# Side-chain replacements in a minibinder against RsfS

The target was ribosomal silencing factor RsfS.

Target sequence: MAGVSGDTELIKNMIVSIIDQNKGHDIVTFDVQNKTIIAKYMIIASGDSSRHVKALAEHVIKSLKPHDKADVEGMDEGNWVIVNFQGIMVHIFRPEVREYYKIEELWN

Starting binder sequence: SLLEELKKLLEEAEEKVEKAEEFMEKLKKEKKRRKKKKKKKKDDDDDDDDDDYYKGGPSFKSFYGFLYNLLQRLKNYVPVLKEAIEALQ

Predicted structure:
């Protein structure tokens, strides 16, 4: 087992691939390891509807279960779901909610 | 020139502070809204012991804390940049 950031990067890439395969769109990743001690990567993506957002989050969570448990918040509404796994923060939005917050502008 | 670079950095820092403050206000309202949706009757303590993957744990709180620290760092840099610019004229 690789004990360096390589494993986290591989899991990040897997999450991006899962979101993409399930028709998530506008997928952006940020390497935030040098900006904080609480996260290594941030992934931001959109789903077309609350149901689609929830489905994307479900696929991500399912892929992570064999590795470890993930923290999930916002699933009941599906407007903005946050999945936190081992220093990877995944944000899945409906497009209008993403536009309202403009979360990625903070990482420019 | 060094002066022009510092002025550009100051402008960028001030803009990020403003955006982060606006974002934090929106986030504070969203945090309250998510807590109100959890106003399910709990019969005993403040232990929010829903073992529910979909409601999660402190993901939102951790993100808020990260942004708060970033904002404080930026606010500490702004006066330093202003003093450096004044020293160069």
């Amino acid at each position: 087992m690789a004990g360096v950031s390589g494993d986290t990067e591989l899991i990040k890439n897997m999450i991006v691939s899962i979101i993409d395969q399930n028709k998530g769109h506008d997928i952006v990743t940020f390497d935030v390891q040098n900006k904080t001690i609480i996260a290594k990567y941030m992934i931001i993506a959109s789903g077309d509807s609350s149901r689609h957002v929830k489905a994307l989050a479900e696929h991500v969570i399912k892929s992570l279960k064999p590795h470890d448990k993930a923290d999930v918040e916002g699933m009941d509404e599906g407007n903005w779901v946050i999945v936190n796994f081992q220093g990877i923060m995944v944000h899945i939005f409906r497009p209008e909610v993403r536009e309202y917050y403009k979360i990625e502008e903070l990482w420019n | 020139s060094l002066l022009e670079e510092l002025k550009k950095l100051l402008e960028e820092a001030e803009e990020k502070v403003e955006k982060a403050e606006e974002f934090m206000e929106k986030l504070k309202k969203e945090k309250k809204r998510r807590k109100k949706k959890k106003k399910k009757k709990k019969d005993d303590d403040d232990d929010d012991d829903d073992d529910d993957y979909y409601k999660g744990g402190p993901s939102f709180k951790s993100f808020y804390g990260f942004l708060y620290n970033l904002l404080q760092r930026l606010k500490n840099y702004v006066p330093v940049l202003k003093e450096a610019i004044e020293a160069l004229q």

However plausible they look, the structures and binding effects that follow were computed, not measured.

## Round 1: K19M and R33H

We began with K19M and R33H in the binder's first helix, and the prediction stayed about level. Neither the starting design nor this variant could be placed reliably on the target, so there were no contacts to interpret. The start remained the running best.

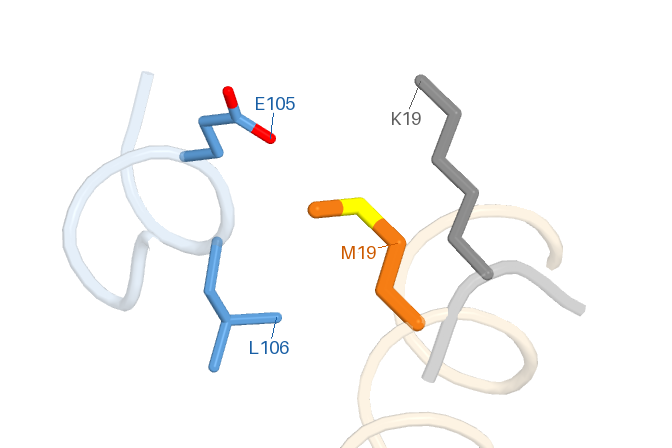
K19M near target E105 and L106, with the old binder laid onto the new pose, the old side chain in gray, the new in orange and target residues in blue. Throughout, dashed lines are the polar contacts of just the one model drawn; the text goes by what most predictions agree on, which may be fewer bonds.

## Round 2: Y53I and G57K

Y53I and G57K, in the loop between the binder's helices, made little difference to the calculation. Trading a ring for a branched side chain and a flexible glycine for a lysine left the docking uncertain, and neither was kept.

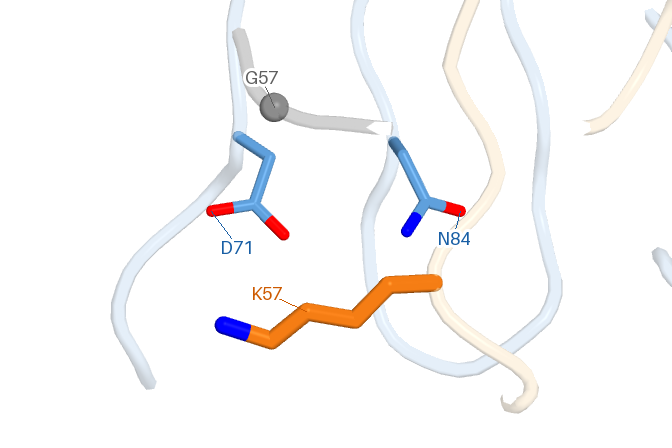
G57K near target D71 and N84, with the old binder laid onto the new pose.

## Round 3: K55D and P58D

With K55D and P58D, in the same loop, the modelled interface improved greatly. A well-defined complex now appeared, although binder D55 only grazed target V72 and D58 only grazed target E73. Such faint contacts did not explain the gain. Perhaps removing the proline or shifting the charge let the loop and the neighboring helix settle. Both replacements entered the running best.

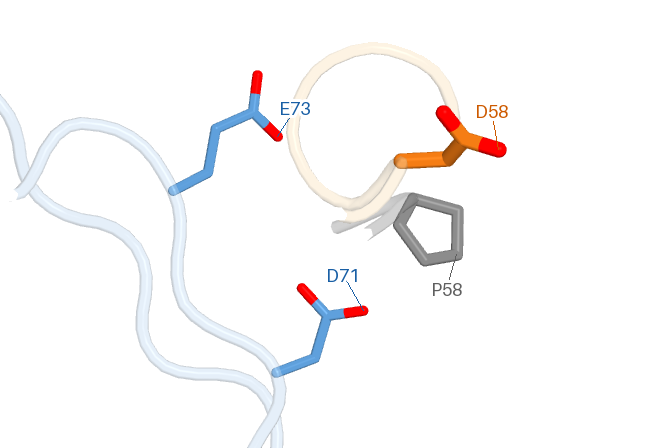
P58D beside target D71 and E73.

## Round 4: S59E and L67N

S59E and L67N, in the second helix, were strongly disfavored by the calculation. Binder S59 had hydrogen-bonded to target N84 and, through its backbone, to E73, while binder L67 had rested against target L106. Now the docking became uncertain again. A glutamate beside an acidic strand and a polar amide against a leucine were both plausible causes.

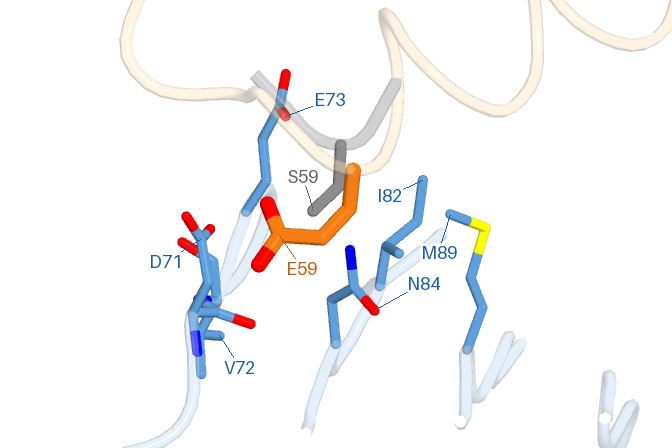
S59E by target D71, E73, I82 and N84, with the variant laid onto the earlier pose.

## Round 5: E30D and R34K

E30D and R34K, in the first helix, gave a poorer predicted binder. Binder E30 had lain against target W80 and Y101; the shorter D30 met Y100 and Y101 and hydrogen-bonded to both. Binder R34 had held target E73 by a salt bridge and W80 by a backbone-directed hydrogen bond, whereas K34 merely brushed E77. The binder shifted, and its R33 and K37 lost their salt bridges to target E77. New hydrogen bonds, including some from binder S62, apparently did not compensate.

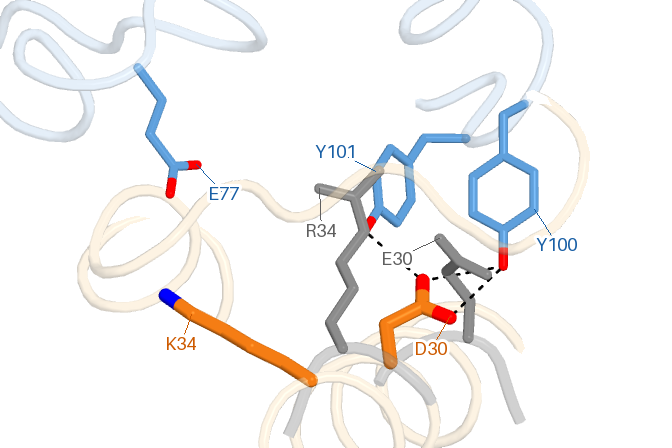
E30D and R34K with target E77, Y100 and Y101, the old binder laid onto the new pose.

## Round 6: K26A and F63M

The modelled interface deteriorated sharply with K26A and F63M. In the first helix, binder K26 had stretched along target Y100 and Y101 and hydrogen-bonded to the Y100 backbone. In the second, binder F63 had nestled among target M42, W80, H91 and I103. The variant had no dependable placement. Alanine lacks lysine's reach and methionine lacks a flat ring, so either loss could have mattered.

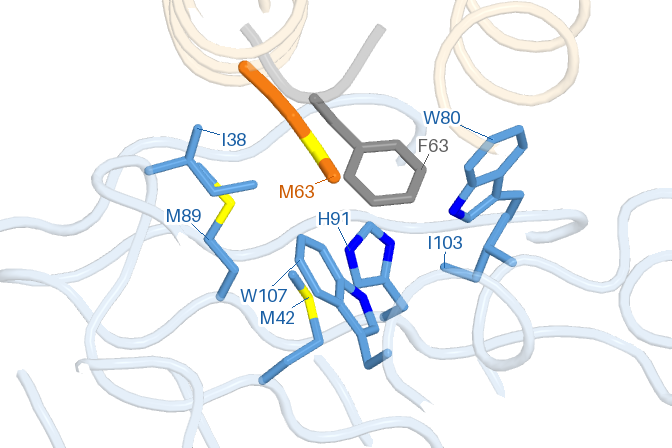
F63M among target M42, W80, M89, H91 and I103.

## Round 7: F23L and L27V

F23L and L27V, both in the first helix, produced a better predicted binder. Binder L23 kept the phenylalanine's contacts with target I103 and L106 and added Y101. Binder V27 only skimmed target W80 and Y101, against which the leucine had packed. Meanwhile binder R34 formed salt bridges to target D76 and E77. Smaller hydrophobic side chains may have let the helix seat more comfortably, and both were carried forward.

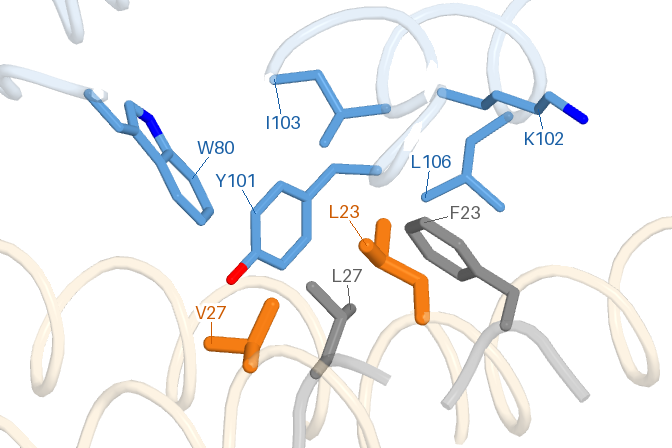
F23L and L27V against target W80, Y101, I103 and L106.

## Round 8: R34E and L70F

R34E and L70F left predicted binding essentially unchanged. At binder position 34, salt bridges to target D76 and E77 gave way to a like charge near E77. In the second helix, binder F70 kept the leucine's contact with target L106 and also reached W107. Added packing may have offset the poorer charge match. The running best stood.

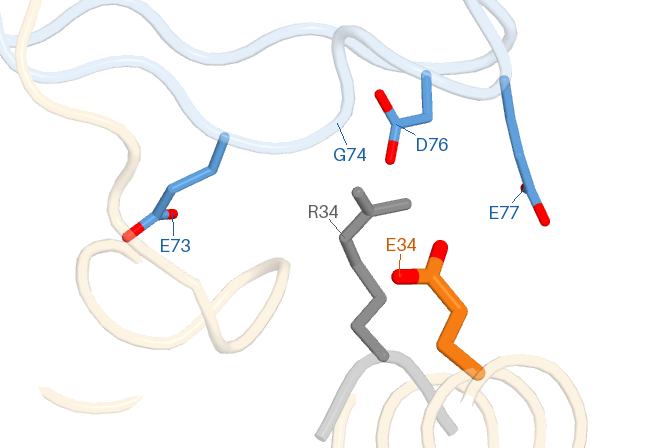
R34E facing target E73, D76 and E77.

## Round 9: K26I and F63S

K26I and F63S were expected to reduce affinity severely. Binder K26 had bonded to the target's Y100 backbone, and F63 had filled the site formed by target M42, W80, M89, H91 and I103; the variant could not be docked with any certainty. Isoleucine cannot make that side-chain hydrogen bond, and serine would leave the site largely empty. Again, the two effects were inseparable.

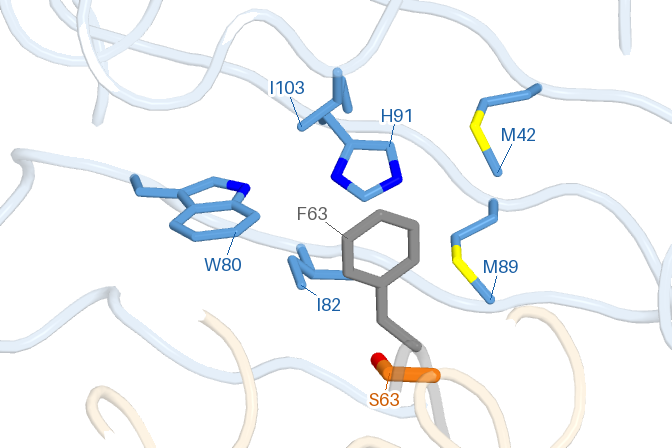
F63S by target M42, W80, M89, H91 and I103, with the variant laid onto the earlier pose.

## Round 10: A20L and R33A

The calculation disfavored A20L and R33A, in the first helix. Binder L20 packed against target L106, which the alanine had scarcely reached. But binder A33 gave up the arginine's salt bridge to target E77, and neighboring R34 lost its bridges to D76 and E77. The weaker hold on this acidic loop may have outweighed the extra packing.

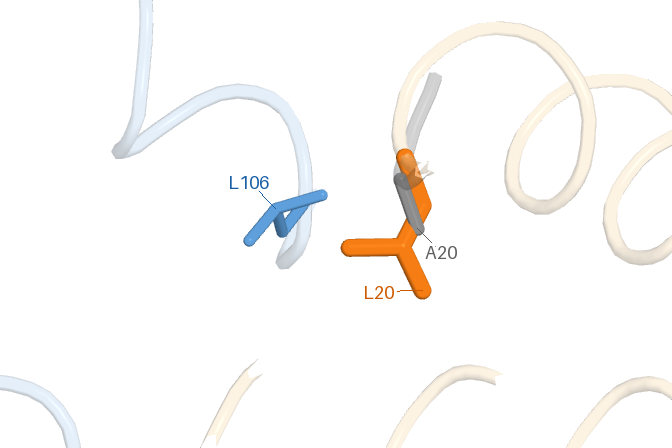
A20L beside target L106.

## Round 11: Y54R and F63P

Y54R and F63P made a far poorer predicted binder, with no reliable position on the target. In the binder's loop, Y54 had made only glancing contact with target V72, whereas F63 had been enclosed around target W80 and H91. That made the proline the likelier culprit: it removed the ring and, lacking a backbone NH, could also have distorted the helix.

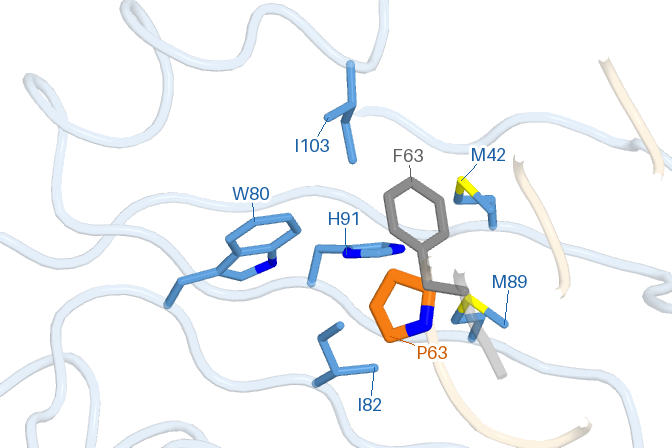
F63P by target W80, M89, H91 and I103, with the variant laid onto the earlier pose.

## Round 12: K37A and F63W

With K37A and F63W, the modelled interface deteriorated, though the complex remained defined. Binder A37 lost the lysine's salt bridges to target D76 and E77, and those from R34 went too. Binder W63 still met target W80, M89, H91 and I103, but no longer M42. Of the replacements tried at 63, only this aromatic one came with a defined complex, suggesting that the site suited a ring. The decline could have come from either change.

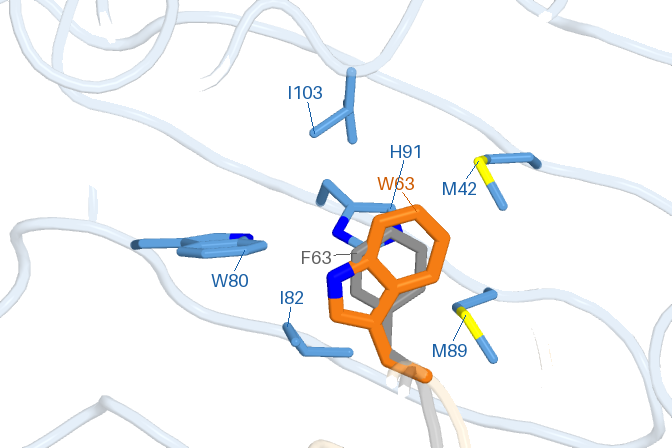
F63W among target M42, W80, M89, H91 and I103.

## Round 13: Y53D and R73K

Y53D and R73K were neither favored nor disfavored to any clear degree. In the binder's loop, D53 lost the tyrosine's contact with target I61. In the second helix, binder K73 preserved the arginine's hydrogen bond to the target's K35 backbone and also lay against that residue. Either long, basic donor seemed adequate there. Neither replacement was retained.

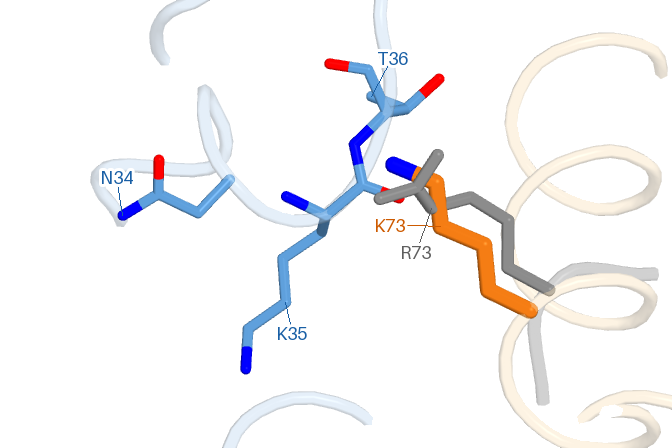
Binder R73K beside target N34, K35 and T36.

## Round 14: R34N and D58R

R34N and D58R were expected to reduce affinity. Binder N34 made no lasting contact where the arginine had bridged to target D76 and E77. Binder R58 just reached target D76, without the backbone hydrogen bond that D58 had made to target D71. The binder moved, and its R33 and K37 lost salt bridges too. Since a design with glutamate at 34 had held level, losing that arginine was probably not the whole explanation.

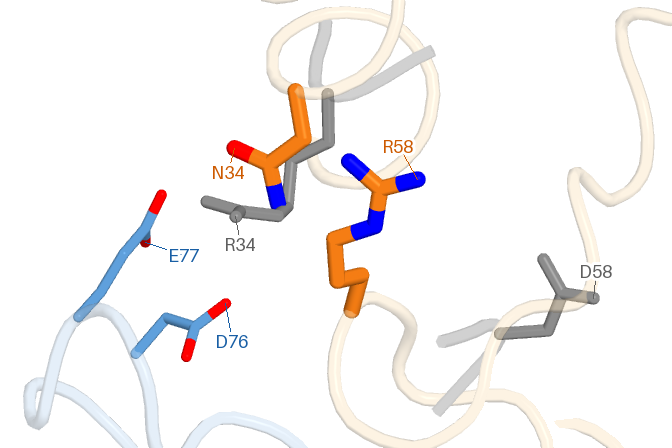
R34N and D58R near target D76 and E77, with the old binder laid onto the new pose.

## Round 15: L23K and D58N

The calculation heavily disfavored L23K and D58N. Binder L23 had fitted against target Y101, I103 and L106; K23 kept only L106 and formed a salt bridge with E105. Binder N58 lost the backbone bond to target D71 and only grazed E73. The binder shifted, and its S59 also let go of D71. A charge on the hydrophobic patch was a likely cost, though the loop replacement may have contributed.

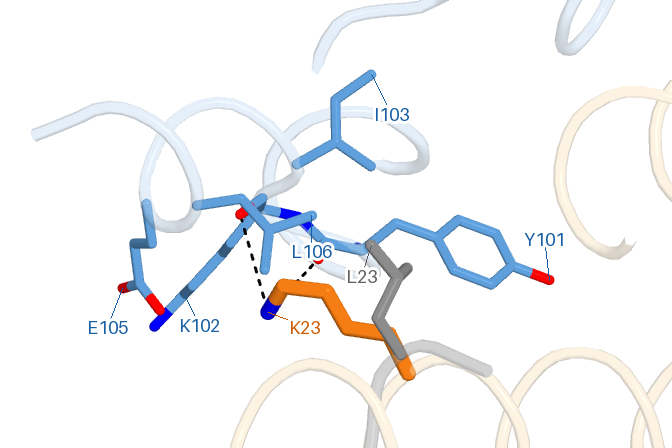
L23K by target Y101, I103, E105 and L106.

## Round 16: R34K and R73H

Predicted binding held about steady with R34K and R73H. Binder K34 kept the salt bridge to target E77 but not to D76. Binder H73 lost the hydrogen bond to the target's K35 backbone and sat only loosely by N34 and K35. New contacts from binder K16 and K19, around target Y101, E105 and L106, may have compensated. The running best was unchanged.

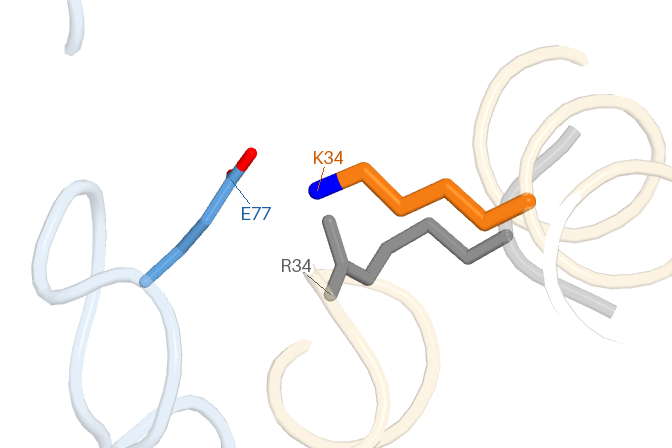
R34K near target E77, with the old binder laid onto the new pose.

## Round 17: F60I and F66L

F60I and F66L, in the second helix, were expected to enhance affinity. Binder I60 preserved the phenylalanine's packing against target E73, W80 and I82, and its backbone bond to E73. Binder L66 kept target T36, M42 and W107 while exchanging V32 and A39 for I38 and M89. The smaller aliphatic pair may have fitted more snugly, and the gain came even though binder R34 lost its bridges to target D76 and E77. Both joined the running best.

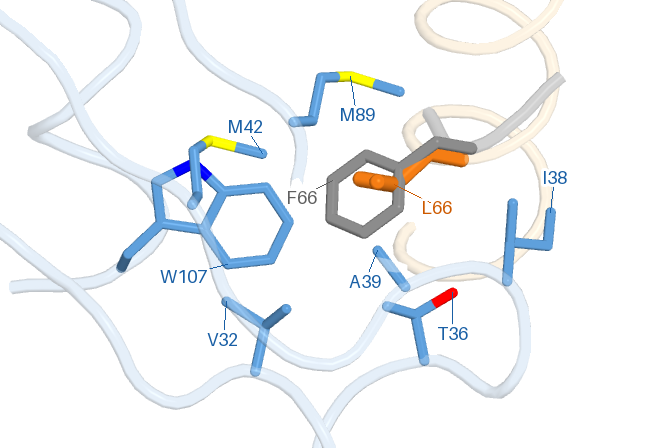
F66L among target T36, I38, M42, M89 and W107.

## Round 18: K38R and S59T

K38R and S59T left the modelled interface about as good as before. In the first helix, binder R38 maintained the lysine's salt bridge to target E73. Binder T59 traded the serine's hydrogen bonds to target D71 for one to E73 and broader contact along that strand. These conservative replacements appeared tolerated, but were not kept.

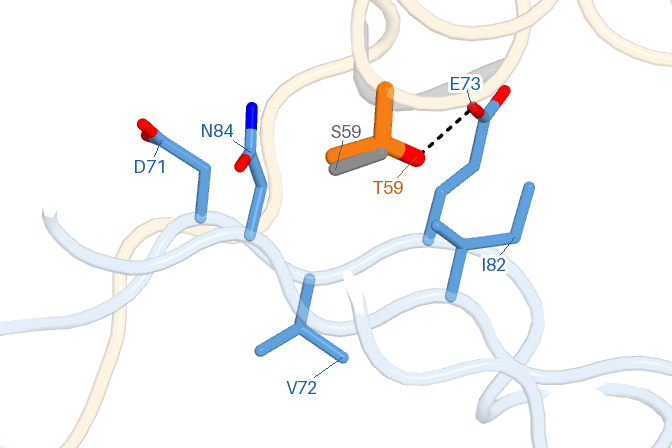
S59T beside target D71, V72, E73 and I82.

## The resulting design and what RsfS wants

The best design overall came from round 17 and carried F23L, L27V, K55D, P58D, F60I and F66L. It was a far better predicted binder than the start, with a well-defined modelled interface.

Final binder sequence: SLLEELKKLLEEAEEKVEKAEELMEKVKKEKKRRKKKKKKKKDDDDDDDDDDYYDGGDSIKSFYGLLYNLLQRLKNYVPVLKEAIEALQ

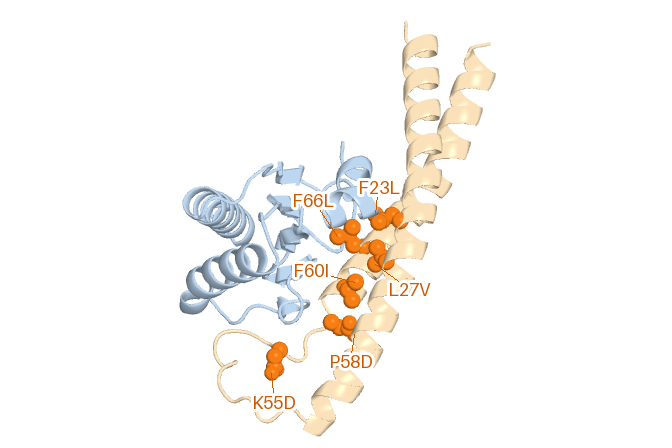
The final complex, with the target pale blue, the binder pale orange and the side chains that differ from the start as orange spheres.

The predictions favored a hydrophobic center, with binder F63 among target M42, W80, M89, H91 and I103. Around it they favored aliphatic side chains: binder L23 and V27 toward target Y101, I60 against W80 and I82, and L66 and L70 toward W107. Every replacement came with a partner, so these preferences were inferences.

At the edges, the predictions favored binder K26 along target Y100 and Y101, a small hydroxyl side chain at 59 beside the target's D71–E73 strand, and the loop containing D55 and D58. Basic residues at binder 33, 37 and 38 complemented target E73, D76 and E77, while binder 34 and 73 seemed more forgiving.

The calculation argued against designs that removed the ring at binder 63, put a charge at 23, placed glutamate at 59 with a polar residue at 67, or stripped the positive charge from 33 or 37. An added hydrogen bond or salt bridge did not by itself make a better predicted binder.